User: The target is the Microcin J25-processing protein McjB C-terminal domain-containing protein from Gammaproteobacteria.

Target sequence: MALEESMNSKIWLKNIDRISLCSASVDYKAKKAFKAVLNWIVKNNYRGGCHDTSAALHILLEEQGVKSSLCIGEVKIDEQSFFDHSWVTVDDLVLDASVCMPNIGGYAFPPVFASKDLLTLDVPQIYYGERSPVGFDSEAKFVSTASLSEYSTGHLDDPNKLWSLTKTLAKEAGVKVNAGKLKDQYGAVMQTCSLRLNPLTNNCNGSIYAALQLPAELGVS

Starting binder: SYERLARAITERLDEVMRRFGVSEDTIRKFKDALDRFLEVHREEKGNKKSEKDFLESLQKSVQFLVQHVFRKYPRSLINDLLEAVREVIAEH

Modelled complex:
């Protein structure tokens, strides 16, 4: 059973504020952008938008001078269950707002900020960048080889959807962007096919150690 | 009072977790998460239209936390935790 929509947002937002990235400037800027994206997803019940919203988050971070990676890969739930997904990393830490709002028929998981589950503040119970035996479906294969311009034109009814979404989210986040220049600045960006989200350390100066599938305990020692 | 309800929830879930042999580390992490949940609900109590709406929201929230944290544990543990939440709230 899912939380009430308003309580989900409140709990997750408070828990974001309990997490610290190593740099205070990066921490503030990442939280500002991430909260805006997360709130927008929940408010609009925006299902199945991991590619759109992760790209927008990446742009909002880059516009603030926060280096980030826009990632596409598979996420493992357990040995029999994987799904194709996009997310962002900052200092090799996962930022994933859209996982709380999957397509109909998918499993919802708490959002992930700085590689922490926003429900428990523990390691996520899903594993980013784990390859399944079958690999990407056709949509994920396309996205993994497309520039953001090519990806955006795949929205046949609204080929500028990515750019207009990013403009909306920038306003919500209080992030200054040149809306007329987004396509020119970011259109050539390619998503990184991430198979390397198994960090070696668990501290604020490095990557959080990727957890094994766990019975609700931290996978790091 | 709310504080009494929050303590009753915490104590009842602690009893169930210990009965099933859940590790001390898992119990501690769950209770830390539960405390944060209960604090948010205490802060939002005045924003609910009725006591019934508040209690229903609280029950759903705690049951969701249980289902998430213990999703890979035996079904009997999950069911007992969900029932314990419902029972404590119904007694209130």
């Amino acid at each position: 059973m899912a939380l009430e929509e308003s309580m989900n947002s409140k709990i997750w937002l408070k828990n974001i504020d309990r997490i610290s990235l190593c740099s205070a400037s990066v921490d503030y800027k990442a939280k500002k952008a991430f909260k805006a994206v997360l709130n927008w997803i929940v408010k609009n019940n925006y299902r199945g938008g991991c590619h759109d919203t992760s790209a927008a988050l990446h742009i909002l971070l880059e516009e603030q001078g926060v280096k980030s990676s826009l990632c596409i890969g598979e996420v493992k739930i357990d040995e029999q269950s994987f799904f194709d997904h996009s997310w962002v990393t900052v200092d090799d830490l996962v930022l994933d707002a859209s996982v709380c709002m999957p397509n109909i028929g998918g499993y919802a998981f708490p959002p992930v900020f700085a590689s922490k589950d926003l429900l428990t503040l523990d390691v996520p119970q899903i594993y980013y960048g784990e390859r399944s035996p079958v690999g990407f479906d056709s949509e994920a294969k396309f996205v993994s080889t497309a520039s953001l311009s090519e990806y955006s034109t795949g929205h046949l009814d609204d080929p500028n959807k990515l750019w207009s979404l990013t403009k909306t989210l920038a306003k919500e986040a209080g992030v200054k962007v040149n809306a007329g220049k987004l396509k020119d600045q970011y259109g050539a960006v390619m998503q990184t096919c991430s198979l390397r989200l198994n960090p070696l350390t668990n501290n604020c100066n490095g990557s959080i150690y990727a957890a094994l599938q766990l019975p609700a305990e931290l996978g790091v020692s | 009072s709310y504080e009494r309800l929050a303590r009753a929830i915490t104590e009842r879930l602690d009893e169930v977790m210990r009965r099933f042999g859940v590790s001390e580390d898992t119990i501690r992490k769950f209770k830390d998460a539960l405390d944060r949940f209960l604090e948010v609900h205490r802060e939002e109590k005045g924003n609910k239209k009725s006591e019934k709406d508040f209690l229903e929201s609280l029950q759903k929230s705690v049951q969701f936390l249980v289902q998430h944290v213990f999703r890979k544990y035996p079904r009997s543990l999950i069911n007992d935790l969900l029932e314990a939440v419902r029972e404590v709230i119904a007694e209130h």

Advisor: All structures and effects on binding discussed here are computed, not measured.

User: What does H41F do to the binder?

Advisor: H41, in the binder's second helix, rests against target M7. The mutant is a far better predicted binder and becomes the incumbent, the design to build on and beat. F41 still meets M7, while the binder shifts and its H68 stops packing against target D117. A nonpolar ring probably suits methionine better than polar histidine does.

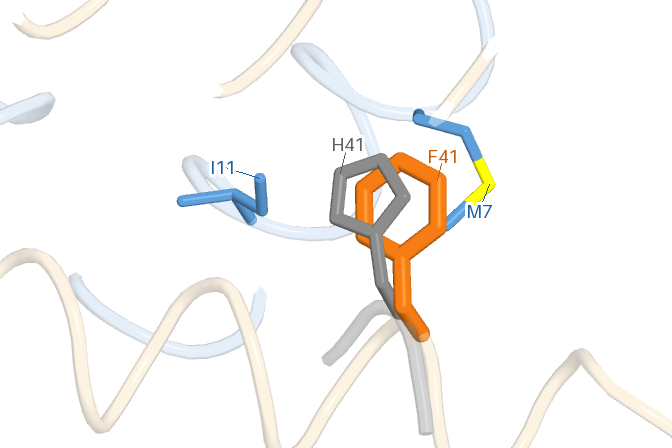
H41F beside target M7 and I11, with the old side chain gray, the new one orange and target residues blue. Throughout, dashed lines are the polar contacts of just the one model drawn; the text counts only contacts that most of the models share.

User: What about V22F+E44D?

Advisor: Loop residue V22 has no lasting target contact, while E44 in helix 2 lies against target M7 and forms a salt bridge with target K10. The modelled interaction gets much weaker, so the incumbent stays. The mutant cannot be placed reliably on the target, leaving no contacts to explain why.

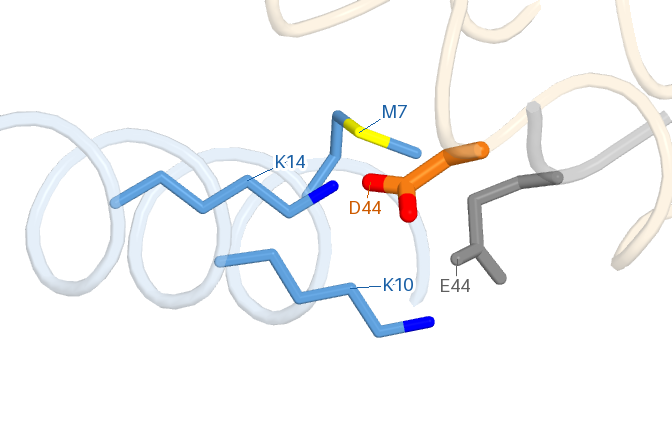
E44D with target M7, K10 and K14.

User: And T26S+R36K?

Advisor: Both are in helix 2. T26 has no regular partner; R36 lies against target R18 and L121 and hydrogen-bonds to N15 and the T120 backbone. The pair is expected to hurt and is dropped. K36 loses those hydrogen bonds, S26 grazes target I208 and A211, and the binder moves, taking its K29 from target D122 toward G206 and I208. The lost polar links may outweigh the new ones.

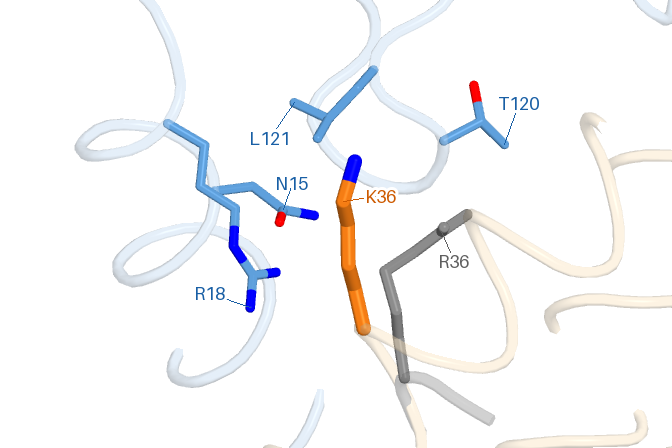
R36K among target N15, R18, T120 and L121.

User: How does V22E+E44L fare?

Advisor: V22 holds nothing on the target, whereas E44 contacts target M7 and K10. This is a much poorer predicted binder and is not kept. In a shifted pose, E22 finds no partner, and L44 retains the packing without the salt bridge. Losing that charge pair plausibly matters, though V22E could contribute.

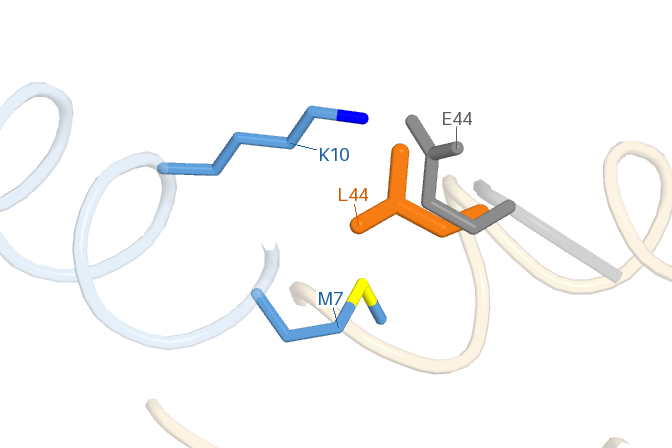
E44L next to target M7 and K10.

User: What happens with F37W+V40N?

Advisor: On helix 2, F37 touches target I11 and L119, and V40 touches target M7, I11 and K14. These replacements are expected to hurt badly, and the incumbent stands. No dependable bound arrangement emerges, so crowding by tryptophan or a polar asparagine on a greasy surface are only guesses.

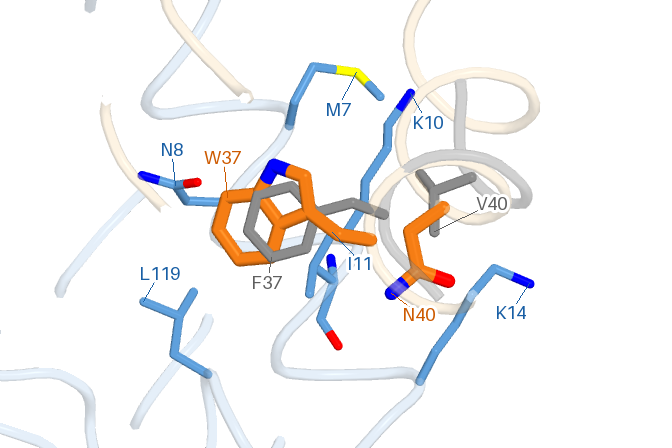
F37W+V40N laid onto the incumbent's pose, near target M7, I11, K14 and L119.

User: What about K29R+P74A?

Advisor: K29 in helix 2 packs and pairs with target D122; loop residue P74 has no stable contact. Predicted binding is about the same, and neither is adopted. R29 loses the packing but keeps the salt bridge, suggesting that either positive side chain serves.

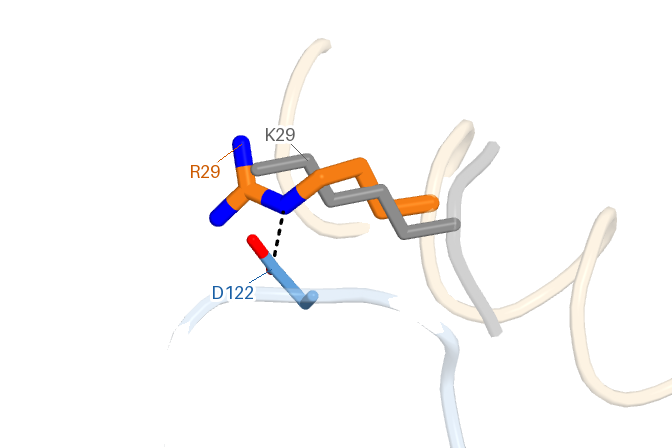
K29R beside target D122.

User: And R71V+P74Y?

Advisor: In the loop after helix 3, R71 leans on target F109 and Q125, while P74 is unengaged. The modelled interaction gets weaker, so both are discarded. V71 only brushes Q125, Y74 reaches target A216, and the pose shifts. Valine is probably too short to replace arginine's contacts, although the tyrosine may share the blame.

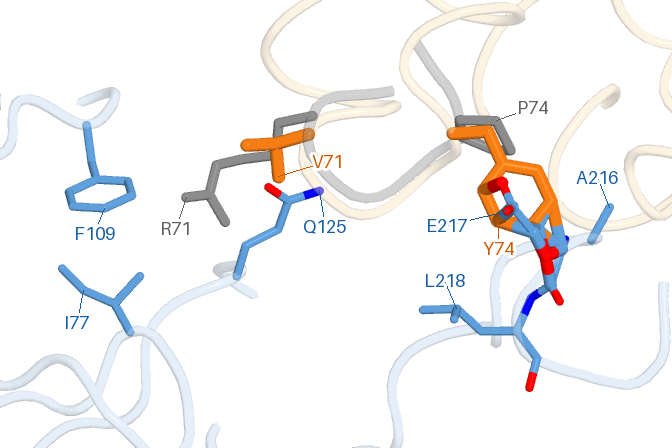
R71V+P74Y with target residues including F109, Q125 and A216.

User: What does K48F+D53E do?

Advisor: Loop residue K48 just skims target L3, and D53 in helix 3 has no consistent partner. The mutant is a better predicted binder and takes over as incumbent. F48 settles against target L3 and M7, E53 reaches L3, and binder K60 gains a salt bridge to target E4. Covering this hydrophobic patch is the likely benefit, though neither replacement is tested alone.

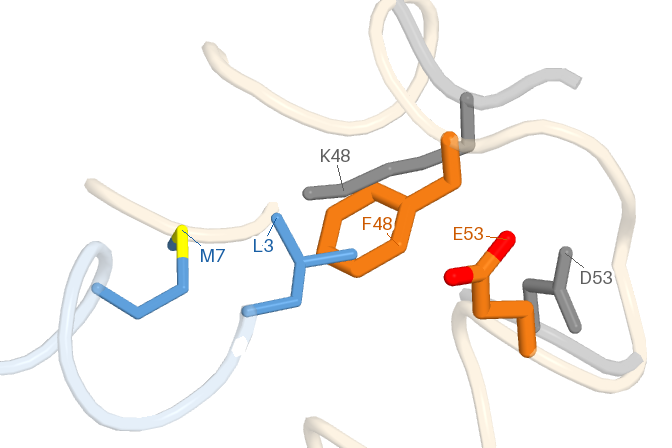
K48F+D53E near target L3 and M7.

User: How about V40F?

Advisor: V40 now sits against target I11 and K14. The replacement is expected to hurt, so valine stays. F40 additionally reaches target M7 and K10, but binder E44 loses its packing against K10. The ring may crowd its neighbour: touching more residues need not mean a better fit.

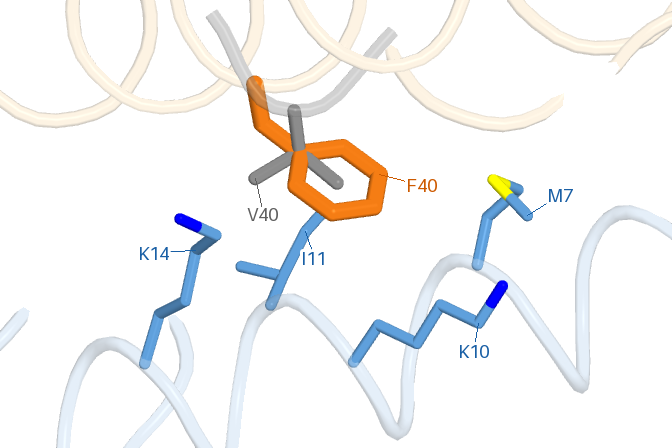
V40F among target M7, K10, I11 and K14.

User: And F37V+S61H?

Advisor: F37 contacts target I11 and L119, while S61 in helix 3 hardly reaches target E4, M7 and N8. The modelled interaction gets stronger, making this the incumbent. H61 lies against E4 and M7 and hydrogen-bonds to N8 and the E4 backbone. V37 keeps only I11, and binder V40 leaves target K14. Histidine plausibly fills a gap while satisfying polar groups, but the credit belongs to the pair.

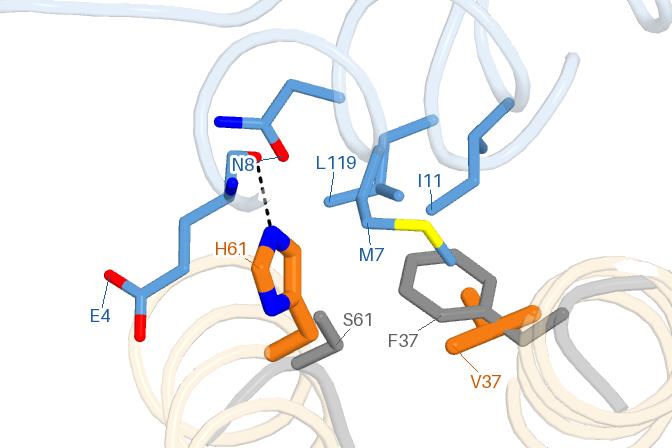
F37V+S61H with target E4, M7, N8, I11 and L119.

User: What comes of K29R+F64V?

Advisor: K29 pairs with target D122, and F64 in helix 3 rests on target L119. Predicted binding is essentially unchanged, and the incumbent remains. R29 preserves the salt bridge, V64 scarcely meets L119, and binder R36 loses its hydrogen bond to target N15. The ring at 64 seems dispensable.

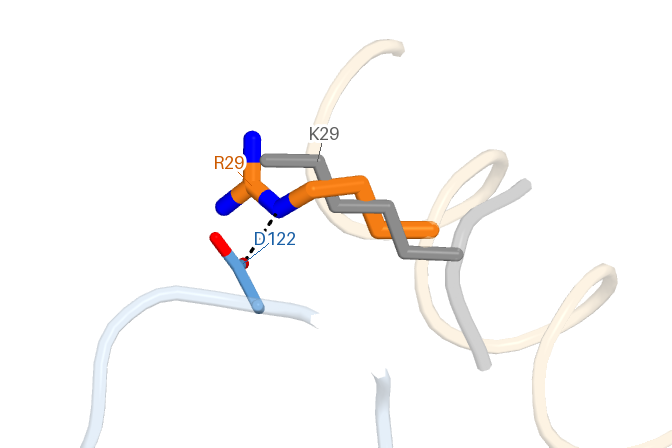
K29R and target D122.

User: What about E43W+E44D?

Advisor: These helix 2 glutamates form salt bridges, E43 with target K14 and E44 with target K10. The result is a poorer predicted binder, which is set aside. W43 finds no lasting contact, whereas D44 retains both packing and salt bridge. That points tentatively to the lost K14 pairing.

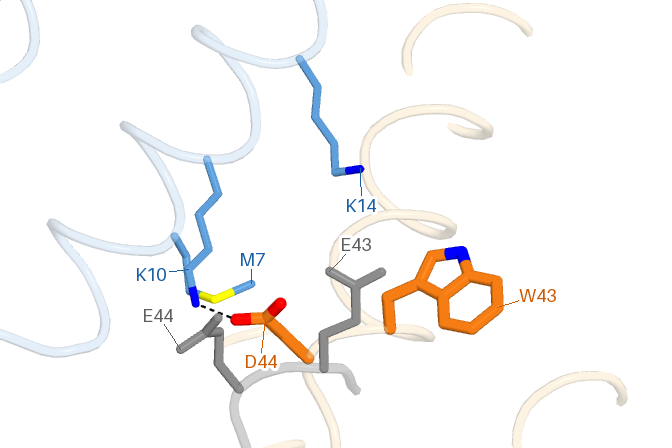
E43W+E44D near target M7, K10 and K14.

User: And L65V+H68N?

Advisor: Both helix 3 residues touch target L119; H68 also meets target P110 and hydrogen-bonds to D117 and, through its own backbone, Q125. The pair is expected to hurt and is not retained. V65 still reaches L119, and N68 keeps every partner except D117. That loss may be the cost, despite a new hydrogen bond from binder R36 to the L119 backbone.

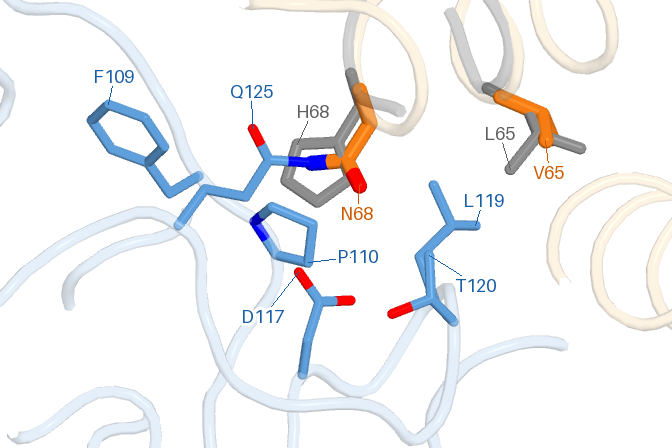
L65V+H68N with target residues including P110, D117, L119 and Q125.

User: How does F48Y+F64L compare?

Advisor: F48 covers target L3 and M7, and F64 contacts target L119. The modelled interaction holds about level, so the incumbent continues. Y48 keeps only L3, and L64 has no steady partner. Apparently either aromatic residue serves at 48, and position 64 again contributes little.

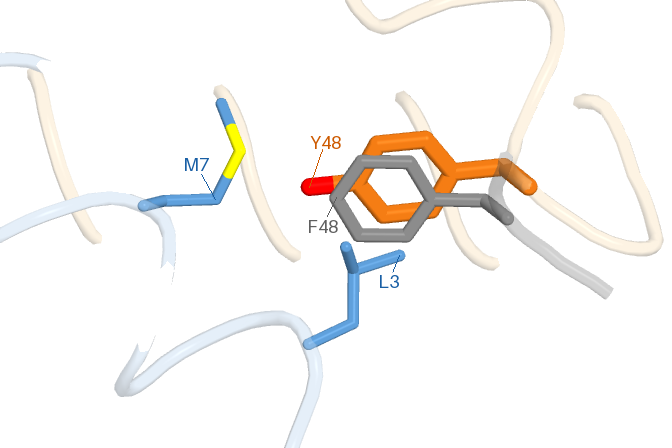
F48Y beside target L3 and M7.

User: What does E44M+S57D do?

Advisor: E44 touches target M7 and pairs with K10, while S57 in helix 3 sits against target E4. The modelled interaction weakens, and neither is carried forward. M44 packs similarly but cannot form the salt bridge, and D57 puts a negative charge beside E4. Lost attraction, added repulsion or both could be responsible.

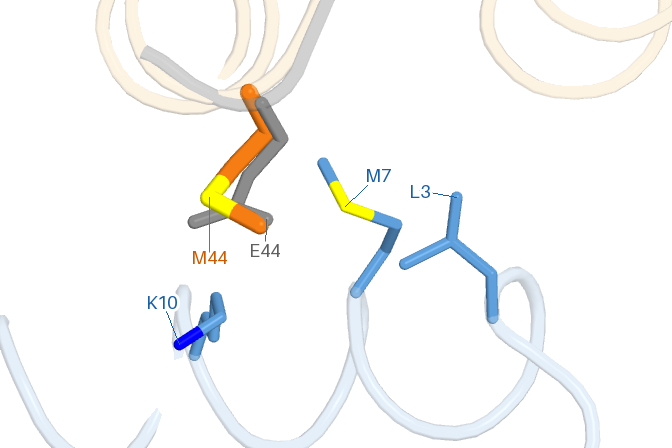
E44M near target L3, M7 and K10.

User: And R36V+E53A?

Advisor: R36 contacts target N15, T120, L121 and the similarly charged R18; E53 has no persistent contact in this incumbent. The mutant is a comparable predicted binder and is not adopted. V36 meets target K14 and N15, binder V40 gains target K10 and K14, and binder R71 hydrogen-bonds to target Q125. These gains and relief from charge repulsion may offset arginine's lost hydrogen bonds, whereas the earlier lysine lost them while staying positive.

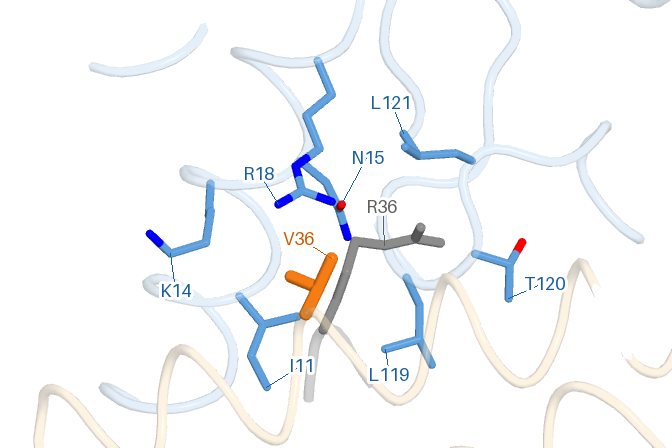
R36V among target residues including K14, N15, R18, T120 and L121.

User: What about V37H?

Advisor: V37 rests against target I11. Histidine makes a poorer predicted binder, so valine remains. H37 reaches target I11 and L119, and binder A33 and V40 pick up target T120 and K14, respectively. Placing a polar ring between hydrophobic side chains probably costs more than these contacts return.

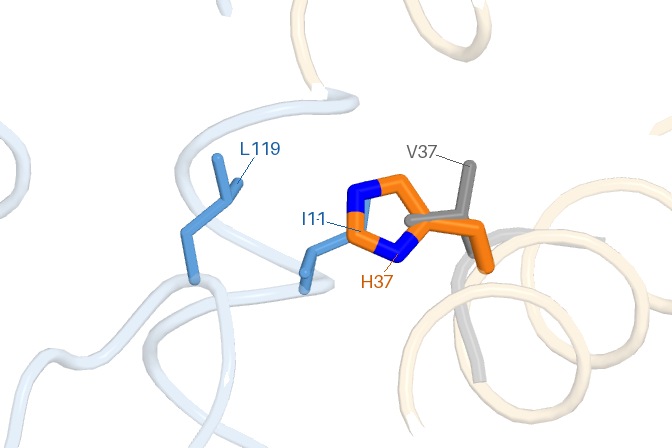
V37H with target I11 and L119.

User: And H61M+F64Y?

Advisor: H61 touches target M7 and hydrogen-bonds to N8 and the E4 backbone; F64 meets target L119. Little change in binding is expected, and the incumbent stays. M61 lies against target M7, N8 and I11, while Y64 keeps L119. Nonpolar packing may compensate for the missing hydrogen bonds.

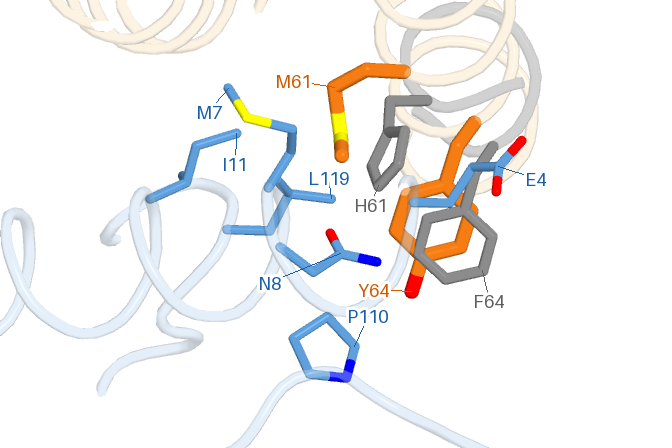
H61M+F64Y with target residues including E4, M7, N8, I11 and L119.

User: Which design comes out best overall?

Advisor: The one carrying F37V+H41F+K48F+D53E+S61H is a far better predicted binder than the start, with a confidently modelled interface.

Its sequence: SYERLARAITERLDEVMRRFGVSEDTIRKFKDALDRVLEVFREEKGNFKSEKEFLESLQKHVQFLVQHVFRKYPRSLINDLLEAVREVIAEH

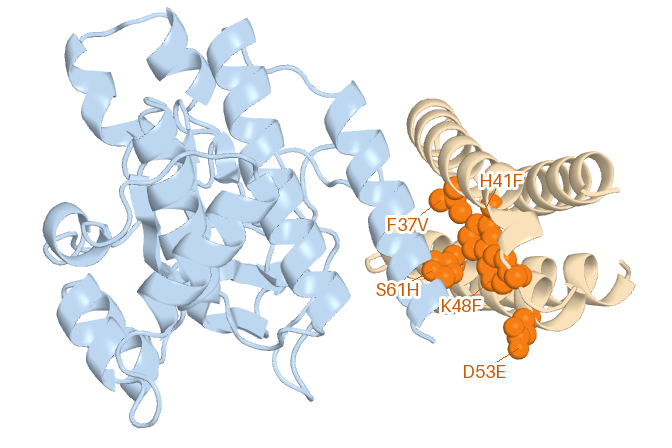
The whole final complex, with the target pale blue, the binder pale orange and side chains that differ from the start as orange spheres.

User: What does this target want from a binder?

Advisor: The predictions favor hydrophobic cover for target L3, M7 and I11: phenylalanine at binder position 41, the clearest single gain, an aromatic ring at 48, and compact valines at 37 and 40. Histidine or methionine suits 61, near target N8.

Around this core, they favor binder E43 and E44 opposite target K14 and K10, and positive residues at 29 and 60 opposite target D122 and E4. Binder H68 at target D117 and R71 at target F109 and Q125 also look worth keeping, while 53 and 64 appear tolerant. Most of this evidence comes from paired replacements, so individual roles are inferred.

The predictions argue against a bulky ring at 40 and a polar one at 37. Less certainly, they disfavor lysine at 36, an acid at 57 beside target E4, and removing the negative charges that face the target's lysines.